Substitutions in a minibinder against a YceI-like protein

The starting design is a 73-residue minibinder that rests its first two helices against a lipid/polyisoprenoid-binding YceI-like domain-containing protein from unclassified Acidobacteriota. All structures and binding effects here are computed, and none has been checked by experiment.

Target sequence: MIGAHWQLDAKGKLTVETATLTFKDSDGRPAVTVDFVARYATERPRNAPTVVDMIVTELSSKDDTPQMTMRVDGEPLPIIGRLRSRRSVVATMPFEDFVRLTNAERIVEQAFDTELEFGRGQMAMLRSTAAKWLGR

Starting binder: SLELVIKLIEIGIELLKEDDEDEEAVKKAIADQIAQVNPDYAEKAKEIFKKSKDKDEIIKKLRELIEEIKAAL

Predicted starting complex, target first:
């Protein structure tokens, strides 16, 4: 499966890193990535993931105050963003909230003083990822 | 909204249960995220973090805070 990586985290819980979205600056260069990482309740997943980690990484060197918010069709998504490193912030969401993203018409995220609107390609990748995770 | 604050506290509790998370970083993240929605409840969360003896007491008091917020809906 392209983009699917099974690994155990530090506590032995199964994770799958399957989707990376790239957002470009005005020059067409990659500026921000958004990764989604599924986590399962058991090491033998037969059901959907329990939670999804959203990891936002700013590829340009900036010492920005981390802030992460997301609006899904205008409504705020309940997330708690925390520093993963100087250049990345992670938020964890229930899997049902991740599925809500895939059904959205418009997703706008703010991280590191940068506003990201998910385009058609990013939305197609999210829908494809959710379909794979629901099919398990 | 108060419903959003409840959901943020619920997510915060689950993060606190994770053994591989930095507890102090999680506490700060919870308070900061709630403050963007309701500063008064963010201060209540901070007082819980400050006054509680351990993580179990924090989680218990955060659940009590959820019930307080539900009563105010």
């Amino acid at each position: 499966m392209i983009g699917a990586h099974w690994q155990l985290d530090a506590k032995g819980k199964l994770t799958v890193e399957t989707a990376t979205l790239t957002f470009k600056d005005s020059d067409g260069r990659p500026a921000v990535t958004v990764d989604f990482v599924a986590r399962y309740a058991t090491e033998r997943p037969r059901n959907a993931p329990t939670v999804v980690d959203m990891i936002v990484t700013e590829l340009s060197s900036k010492d920005d105050t981390p802030q992460m918010t997301m609006r899904v069709d205008g409504e705020p998504l309940p997330i708690i963003g925390r520093l993963r490193s100087r250049r990345s912030v992670v938020a964890t969401m229930p899997f049902e909230d991740f599925v809500r993203l895939t059904n959205a018409e418009r997703i706008v995220e703010q991280a590191f003083d940068t506003e990201l609107e998910f385009g058609r390609g990013q939305m197609a990748m999210l829908r494809s990822t959710a379909a794979k995770w629901l099919g398990r | 909204s108060l419903e959003l604050v409840i959901k943020l506290i619920e997510i915060g509790i689950e993060l606190l249960k994770e053994d591989d998370e930095d507890e102090e970083a999680v506490k700060k993240a919870i308070a900061d995220q709630i403050a963007q929605v309701n500063p008064d409840y963010a201060e209540k969360a901070k007082e819980i973090f400050k006054k509680s003896k351990d993580k179990d007491e924090i989680i218990k008091k955060l659940r009590e805070l959820i019930e307080e917020i539900k009563a105010a809906l």

Along binder helix 1, Leu4, Lys7, Leu8, Ile11 and Leu15 cover a target loop bearing Pro76, Pro78 and Ile80. In the following binder loop, Glu18 and Glu21 form salt bridges with target Arg39 and Arg82, respectively. Helix 2 meets the target through Ala29 and Gln33.

1. What does D20H, in the binder's loop, do? Predicted binding is about the same, so the starting design remains the current lead. Asp20 touches target Lys11, whereas His20 finds no lasting partner. Binder Glu21 loses its salt bridge while Leu15 and Ile30 gain contacts with target Arg82 and Ile80, changes that may offset each other.

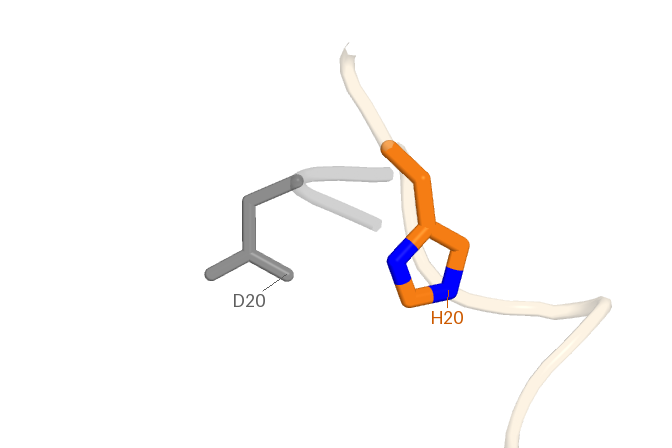
D20H, with the old binder overlaid on the new pose, shows the old side chain in gray and the new in orange, with no target residue (otherwise blue) near enough to draw. Only one of the repeated predictions is pictured each time, with dashes for its possible hydrogen bonds; the text goes by what most predictions agree on, which may be fewer bonds.

2. How does A29Y in helix 2 fare? This mutant is a much poorer predicted binder. Ala29 sits against target Arg82, and with tyrosine the binder has no reliable placement. The aromatic ring probably needs more room than the site offers.

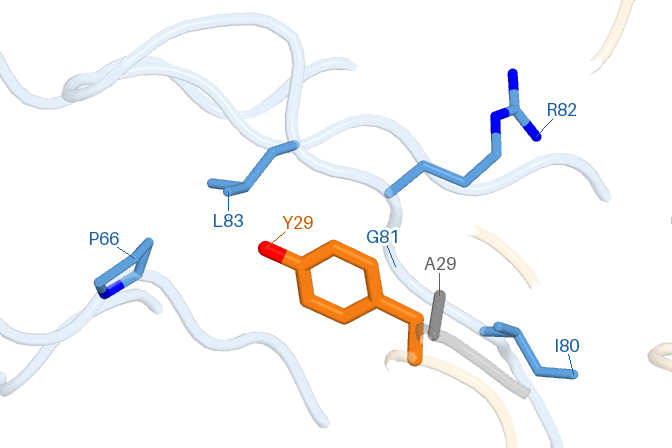
A29Y is shown with target Pro66, Ile80, Gly81, Arg82 and Leu83.

3. What follows when E21R reverses a charge in the binder's loop? The result is a far poorer predicted binder. Glu21 pairs with target Arg82, but the mutant settles into no clear position, plausibly because repulsion replaces that attraction.

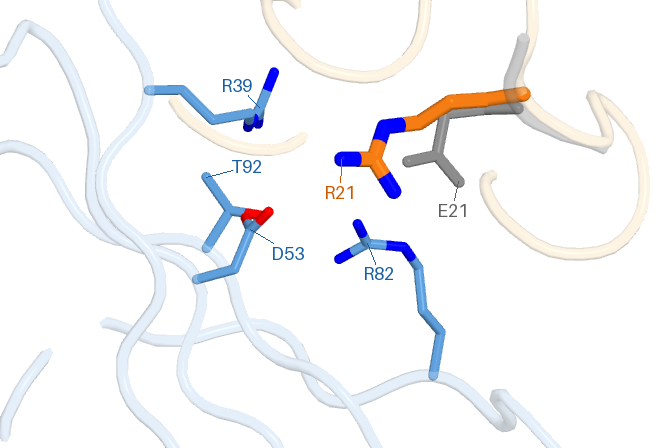
E21R is overlaid on the earlier pose, with target Arg39, Asp53, Arg82 and Thr92.

4. Does D32V in helix 2 make a difference? It is a comparable predicted binder and is not kept. Asp32 has no stable contact, while Val32 reaches target Gln67, and binder Leu15 picks up target Arg82. The added packing brings no evident gain.

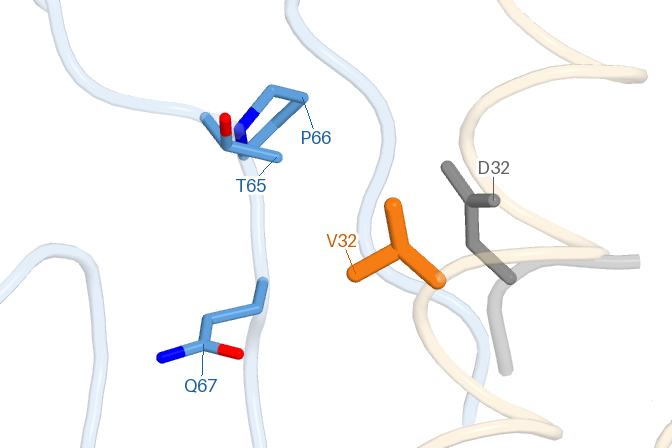
D32V appears with target Thr65, Pro66 and Gln67.

5. What about Q36T, a turn farther along? Predicted binding is essentially unchanged, and the current lead stays. Gln36 only grazes target Gln67 and Thr69, so little seems lost when threonine falls out of reach. Binder Leu15 again gains contact with target Arg82.

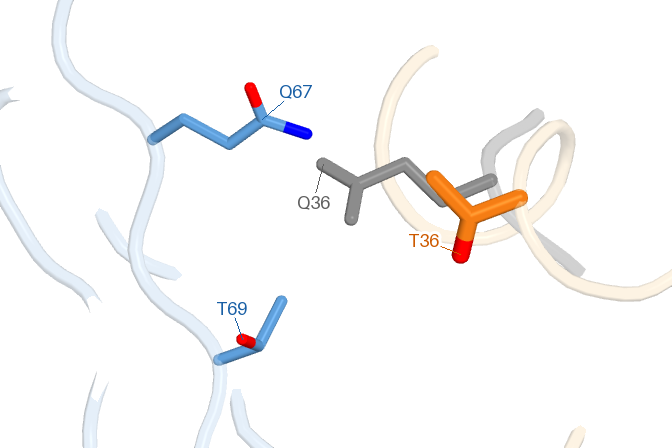
Q36T appears with target Gln67 and Thr69.

6. How does I11V, removing one carbon from helix 1, turn out? It gives a better predicted binder, which becomes the current lead. Ile11 contacts target Pro78 and Ile80, whereas Val11 keeps only Ile80. The shorter nonpolar side chain may let the helix seat more comfortably.

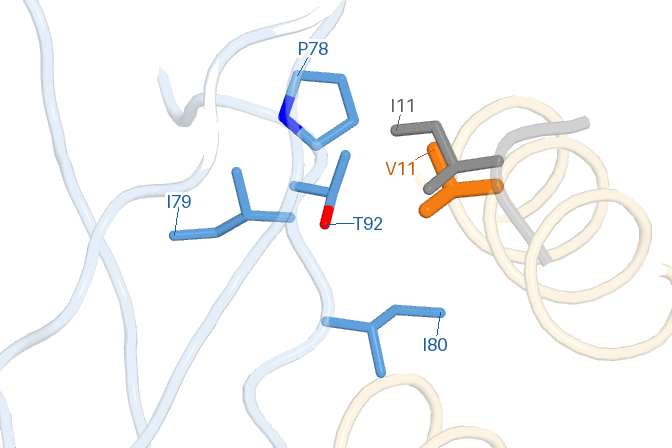
I11V is shown with target Pro78, Ile79, Ile80 and Thr92.

7. What is the effect of L4S near the start of helix 1? The mutant is a much poorer predicted binder. Leu4 lies across target Pro76 and Pro78, and with serine no dependable arrangement emerges. A small polar group presumably cannot cover these nonpolar rings.

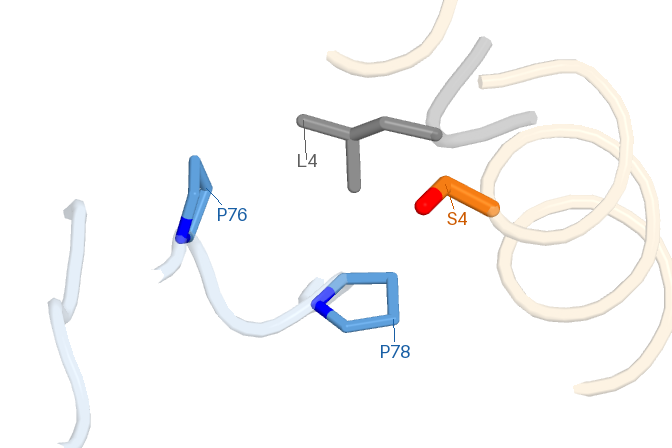
L4S is shown with target Pro76 and Pro78.

8. How does L8F, one turn along, compare? It is a far poorer predicted binder. Leu8 rests on target Pro78, but the mutant's docking is uncertain. Since both side chains are hydrophobic, the trouble is probably phenylalanine's size or rigid shape.

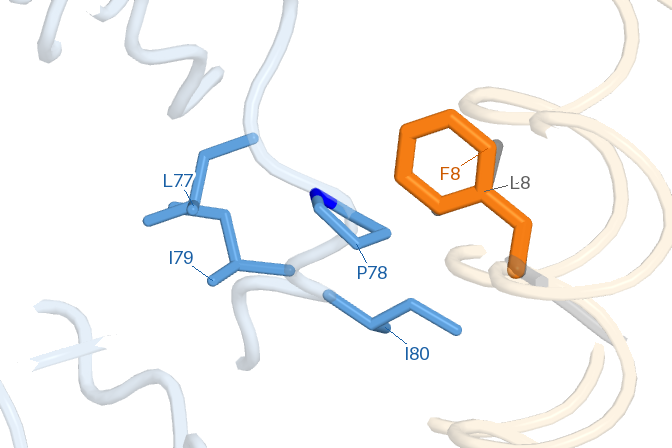
L8F appears with target Leu77, Pro78, Ile79 and Ile80.

9. What happens with Q33I in helix 2? A much poorer predicted binder results, with no convincing placement. In the current lead, Gln33 hydrogen-bonds to the backbone of target Met68 and Ile79 and lies against Ile79 and Ile80. Isoleucine cannot make those bonds, and its branch may crowd the target's backbone.

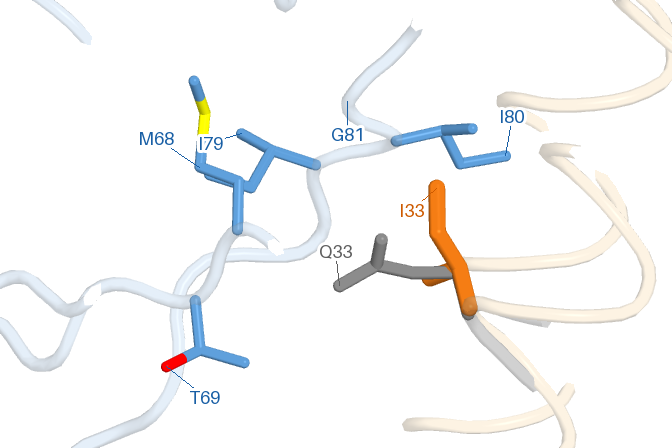
Q33I is overlaid on the earlier pose, with target Met68, Ile79 and Ile80.

10. Where does K7L in helix 1 leave the design? It is a far poorer predicted binder. Lys7 leans on target Pro78, whereas the mutant has no settled orientation. Leucine could also pack against proline, so the contacts do not explain the loss.

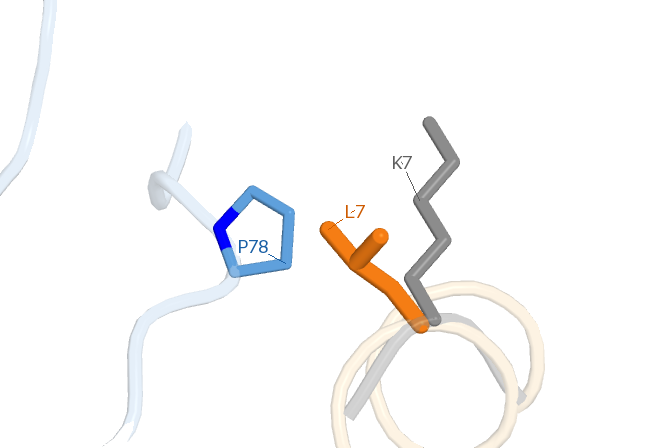
K7L is overlaid on the earlier pose, with target Pro78.

11. What does Q33S do in helix 2? It yields a better predicted binder and joins I11V in the current lead. Ser33 keeps contact with target Ile80 but gives up glutamine's backbone hydrogen bonds, so these are evidently dispensable. Set beside isoleucine, this suggests a preference for a small polar residue.

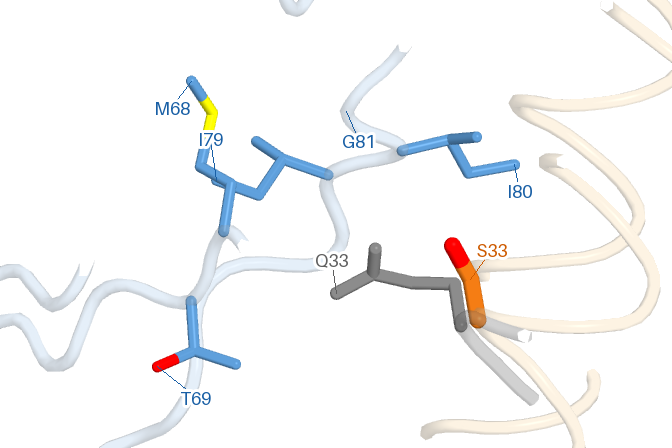
Q33S is shown with target Met68, Ile79 and Ile80.

12. How does A29Q in helix 2 perform? The mutant is a poorer predicted binder. It trades alanine's contact with target Arg82 for packing against Pro66 and a hydrogen bond to the Gly81 backbone. As with tyrosine, bulk may be the cost, here outweighing the new bond.

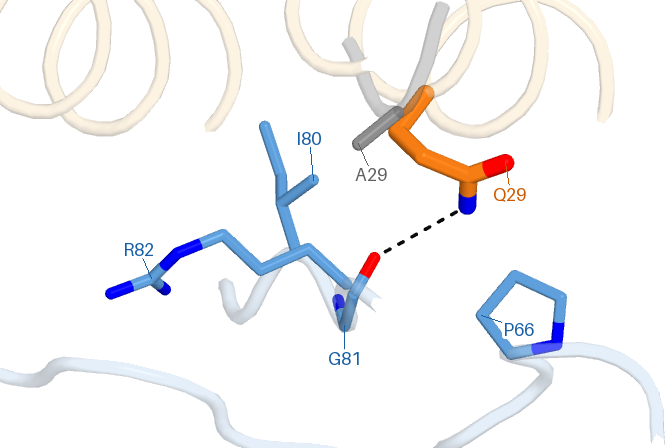
A29Q appears with target Pro66, Ile80, Gly81 and Arg82.

13. What comes of L15D in helix 1? This is a much poorer predicted binder, and its position on the target is unresolved. Leu15 covers target Ile80, where aspartate would probably sacrifice hydrophobic packing and partly bury a charge.

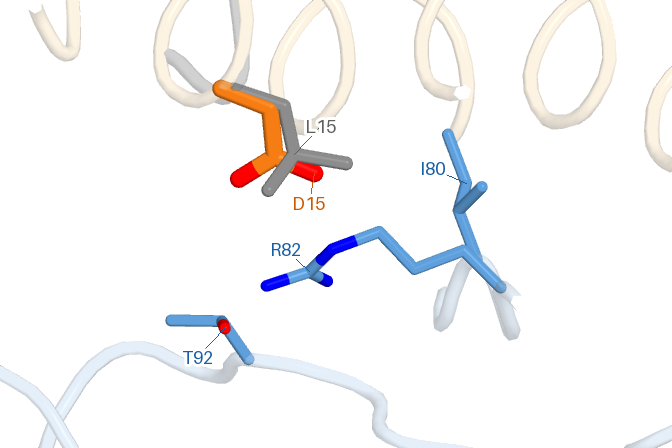
L15D is overlaid on the earlier pose, with target Ile80, Arg82 and Thr92.

14. Does V26I in helix 2 change anything? It is about as good a predicted binder as the current lead, which stands. Val26 has no consistent target contact and Ile26 merely brushes target Arg82, apparently too lightly to matter.

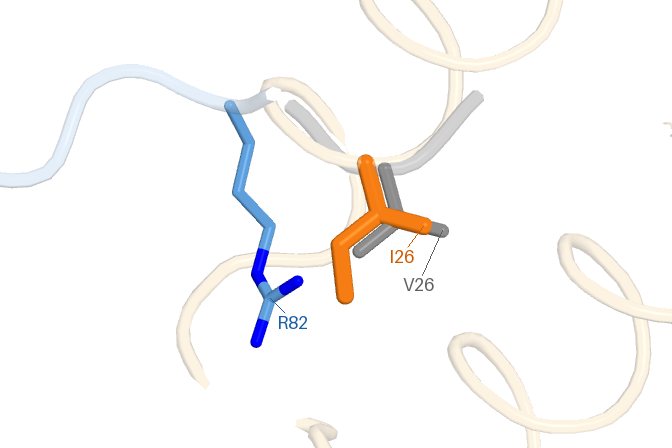
V26I is shown with target Arg82.

15. What if A29G removes a side chain from helix 2? The mutant is a better predicted binder and becomes the current lead. Alanine's contact with target Arg82 disappears, and Gly29 just skims Ile80 and Gly81. Glycine usually destabilizes helices, but the trend across tyrosine, glutamine, alanine and glycine suggests that space matters more here.

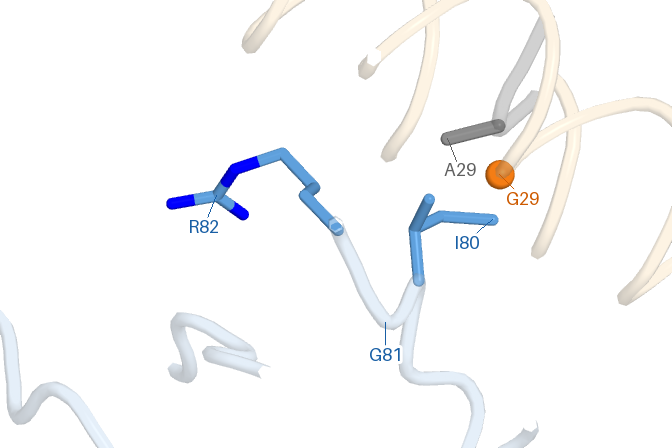
A29G appears with target Ile80, Gly81 and Arg82.

16. How does K28L/I30M/D32V, all in helix 2, fare? It is a better predicted binder, and all three substitutions carry forward. Lys28 and Asp32 only graze target Thr65 and Pro66, respectively, whereas Leu28 settles against Pro66 and Val32 against Pro66 and Gln67. Met30 keeps isoleucine's contact with target Ile80, and packing against target Arg82 passes from binder Glu21 to Ala25. Nonpolar cover for Pro66 may help, but no substitution can be singled out, and D32V alone is neutral in the starting design.

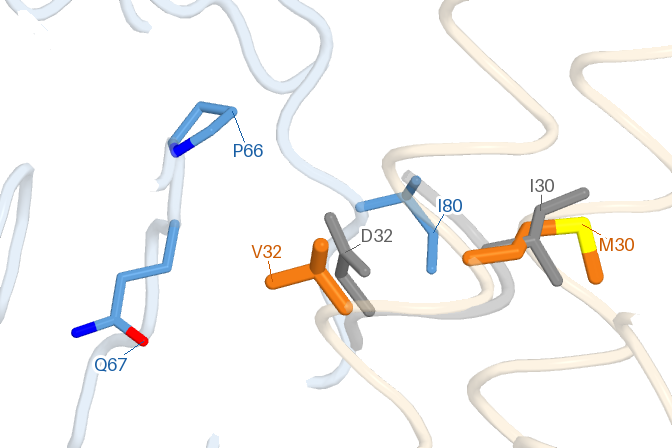
D32V and I30M are shown with target Pro66, Gln67 and Ile80.

17. What does V26D bring to helix 2? It makes a far poorer predicted binder. In the current lead, Val26 lies against target Arg82, and Asp26 forms a salt bridge with it instead. Stripping water from the carboxylate, or disturbing the binder's own packing, may cost more than the pairing returns.

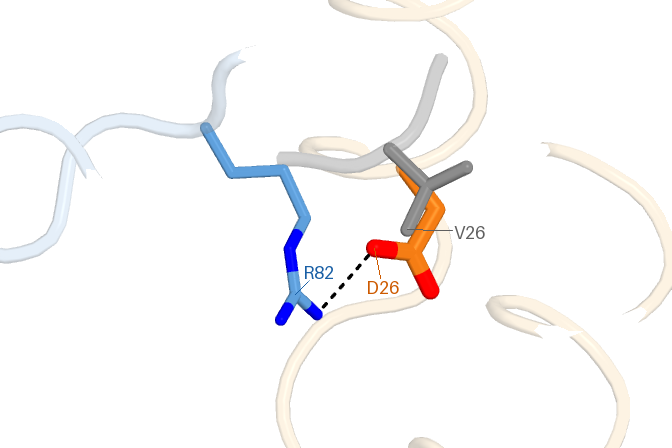
V26D is shown with target Arg82.

18. How does V11L in helix 1 compare? It is a poorer predicted binder. Leu11 adds target Ile79 to valine's contact with Ile80, and binder Ser33 gains a hydrogen bond to the Ile79 backbone. Yet leucine, like isoleucine, trails valine, which suggests that fit matters more than extra contact.

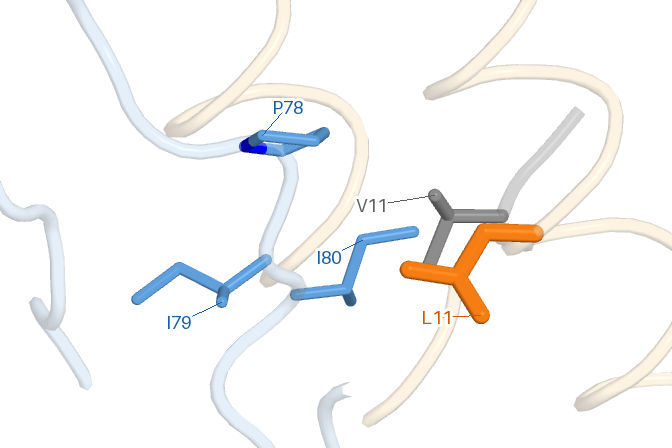
V11L appears with target Pro78, Ile79 and Ile80.

The best design overall is mutant 16, carrying I11V/K28L/A29G/I30M/D32V/Q33S. It is a far better predicted binder than the starting design, and its interface is modeled with confidence.

Final binder: SLELVIKLIEVGIELLKEDDEDEEAVKLGMAVSIAQVNPDYAEKAKEIFKKSKDKDEIIKKLRELIEEIKAAL

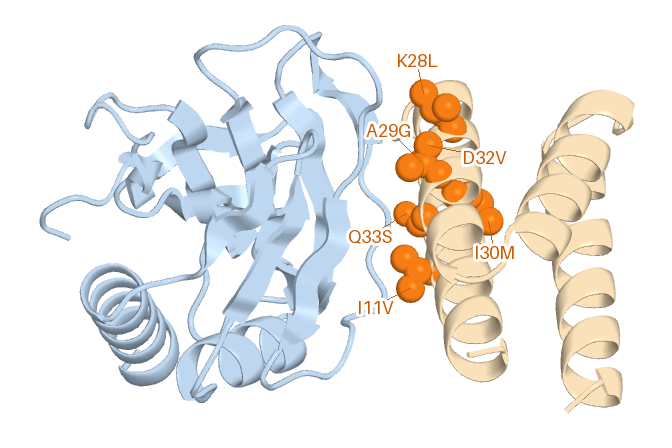
The final complex shows the target in pale blue, the binder in pale orange and the side chains that differ from the start as orange spheres.

The predictions favor a binder that covers target Pro76, Pro78 and Ile80 with closely fitted side chains: leucine at binder positions 4, 8 and 15, valine at 11 and lysine at 7. On helix 2 they favor glycine at 29, a small polar serine at 33 and, as a group, nonpolar Leu28, Met30 and Val32 facing target Pro66, Gln67 and Ile80. Target Arg82 is best met by an acid at binder position 21 and a nonpolar residue at 26. They disfavor serine at 4, leucine at 7, an aromatic ring at 8, extra bulk at 11 or 29, aspartate at 15 or 26, a positive charge at 21 and isoleucine at 33. On this surface, a side chain of suitable size and polarity is expected to do more for binding than an added hydrogen bond or salt bridge.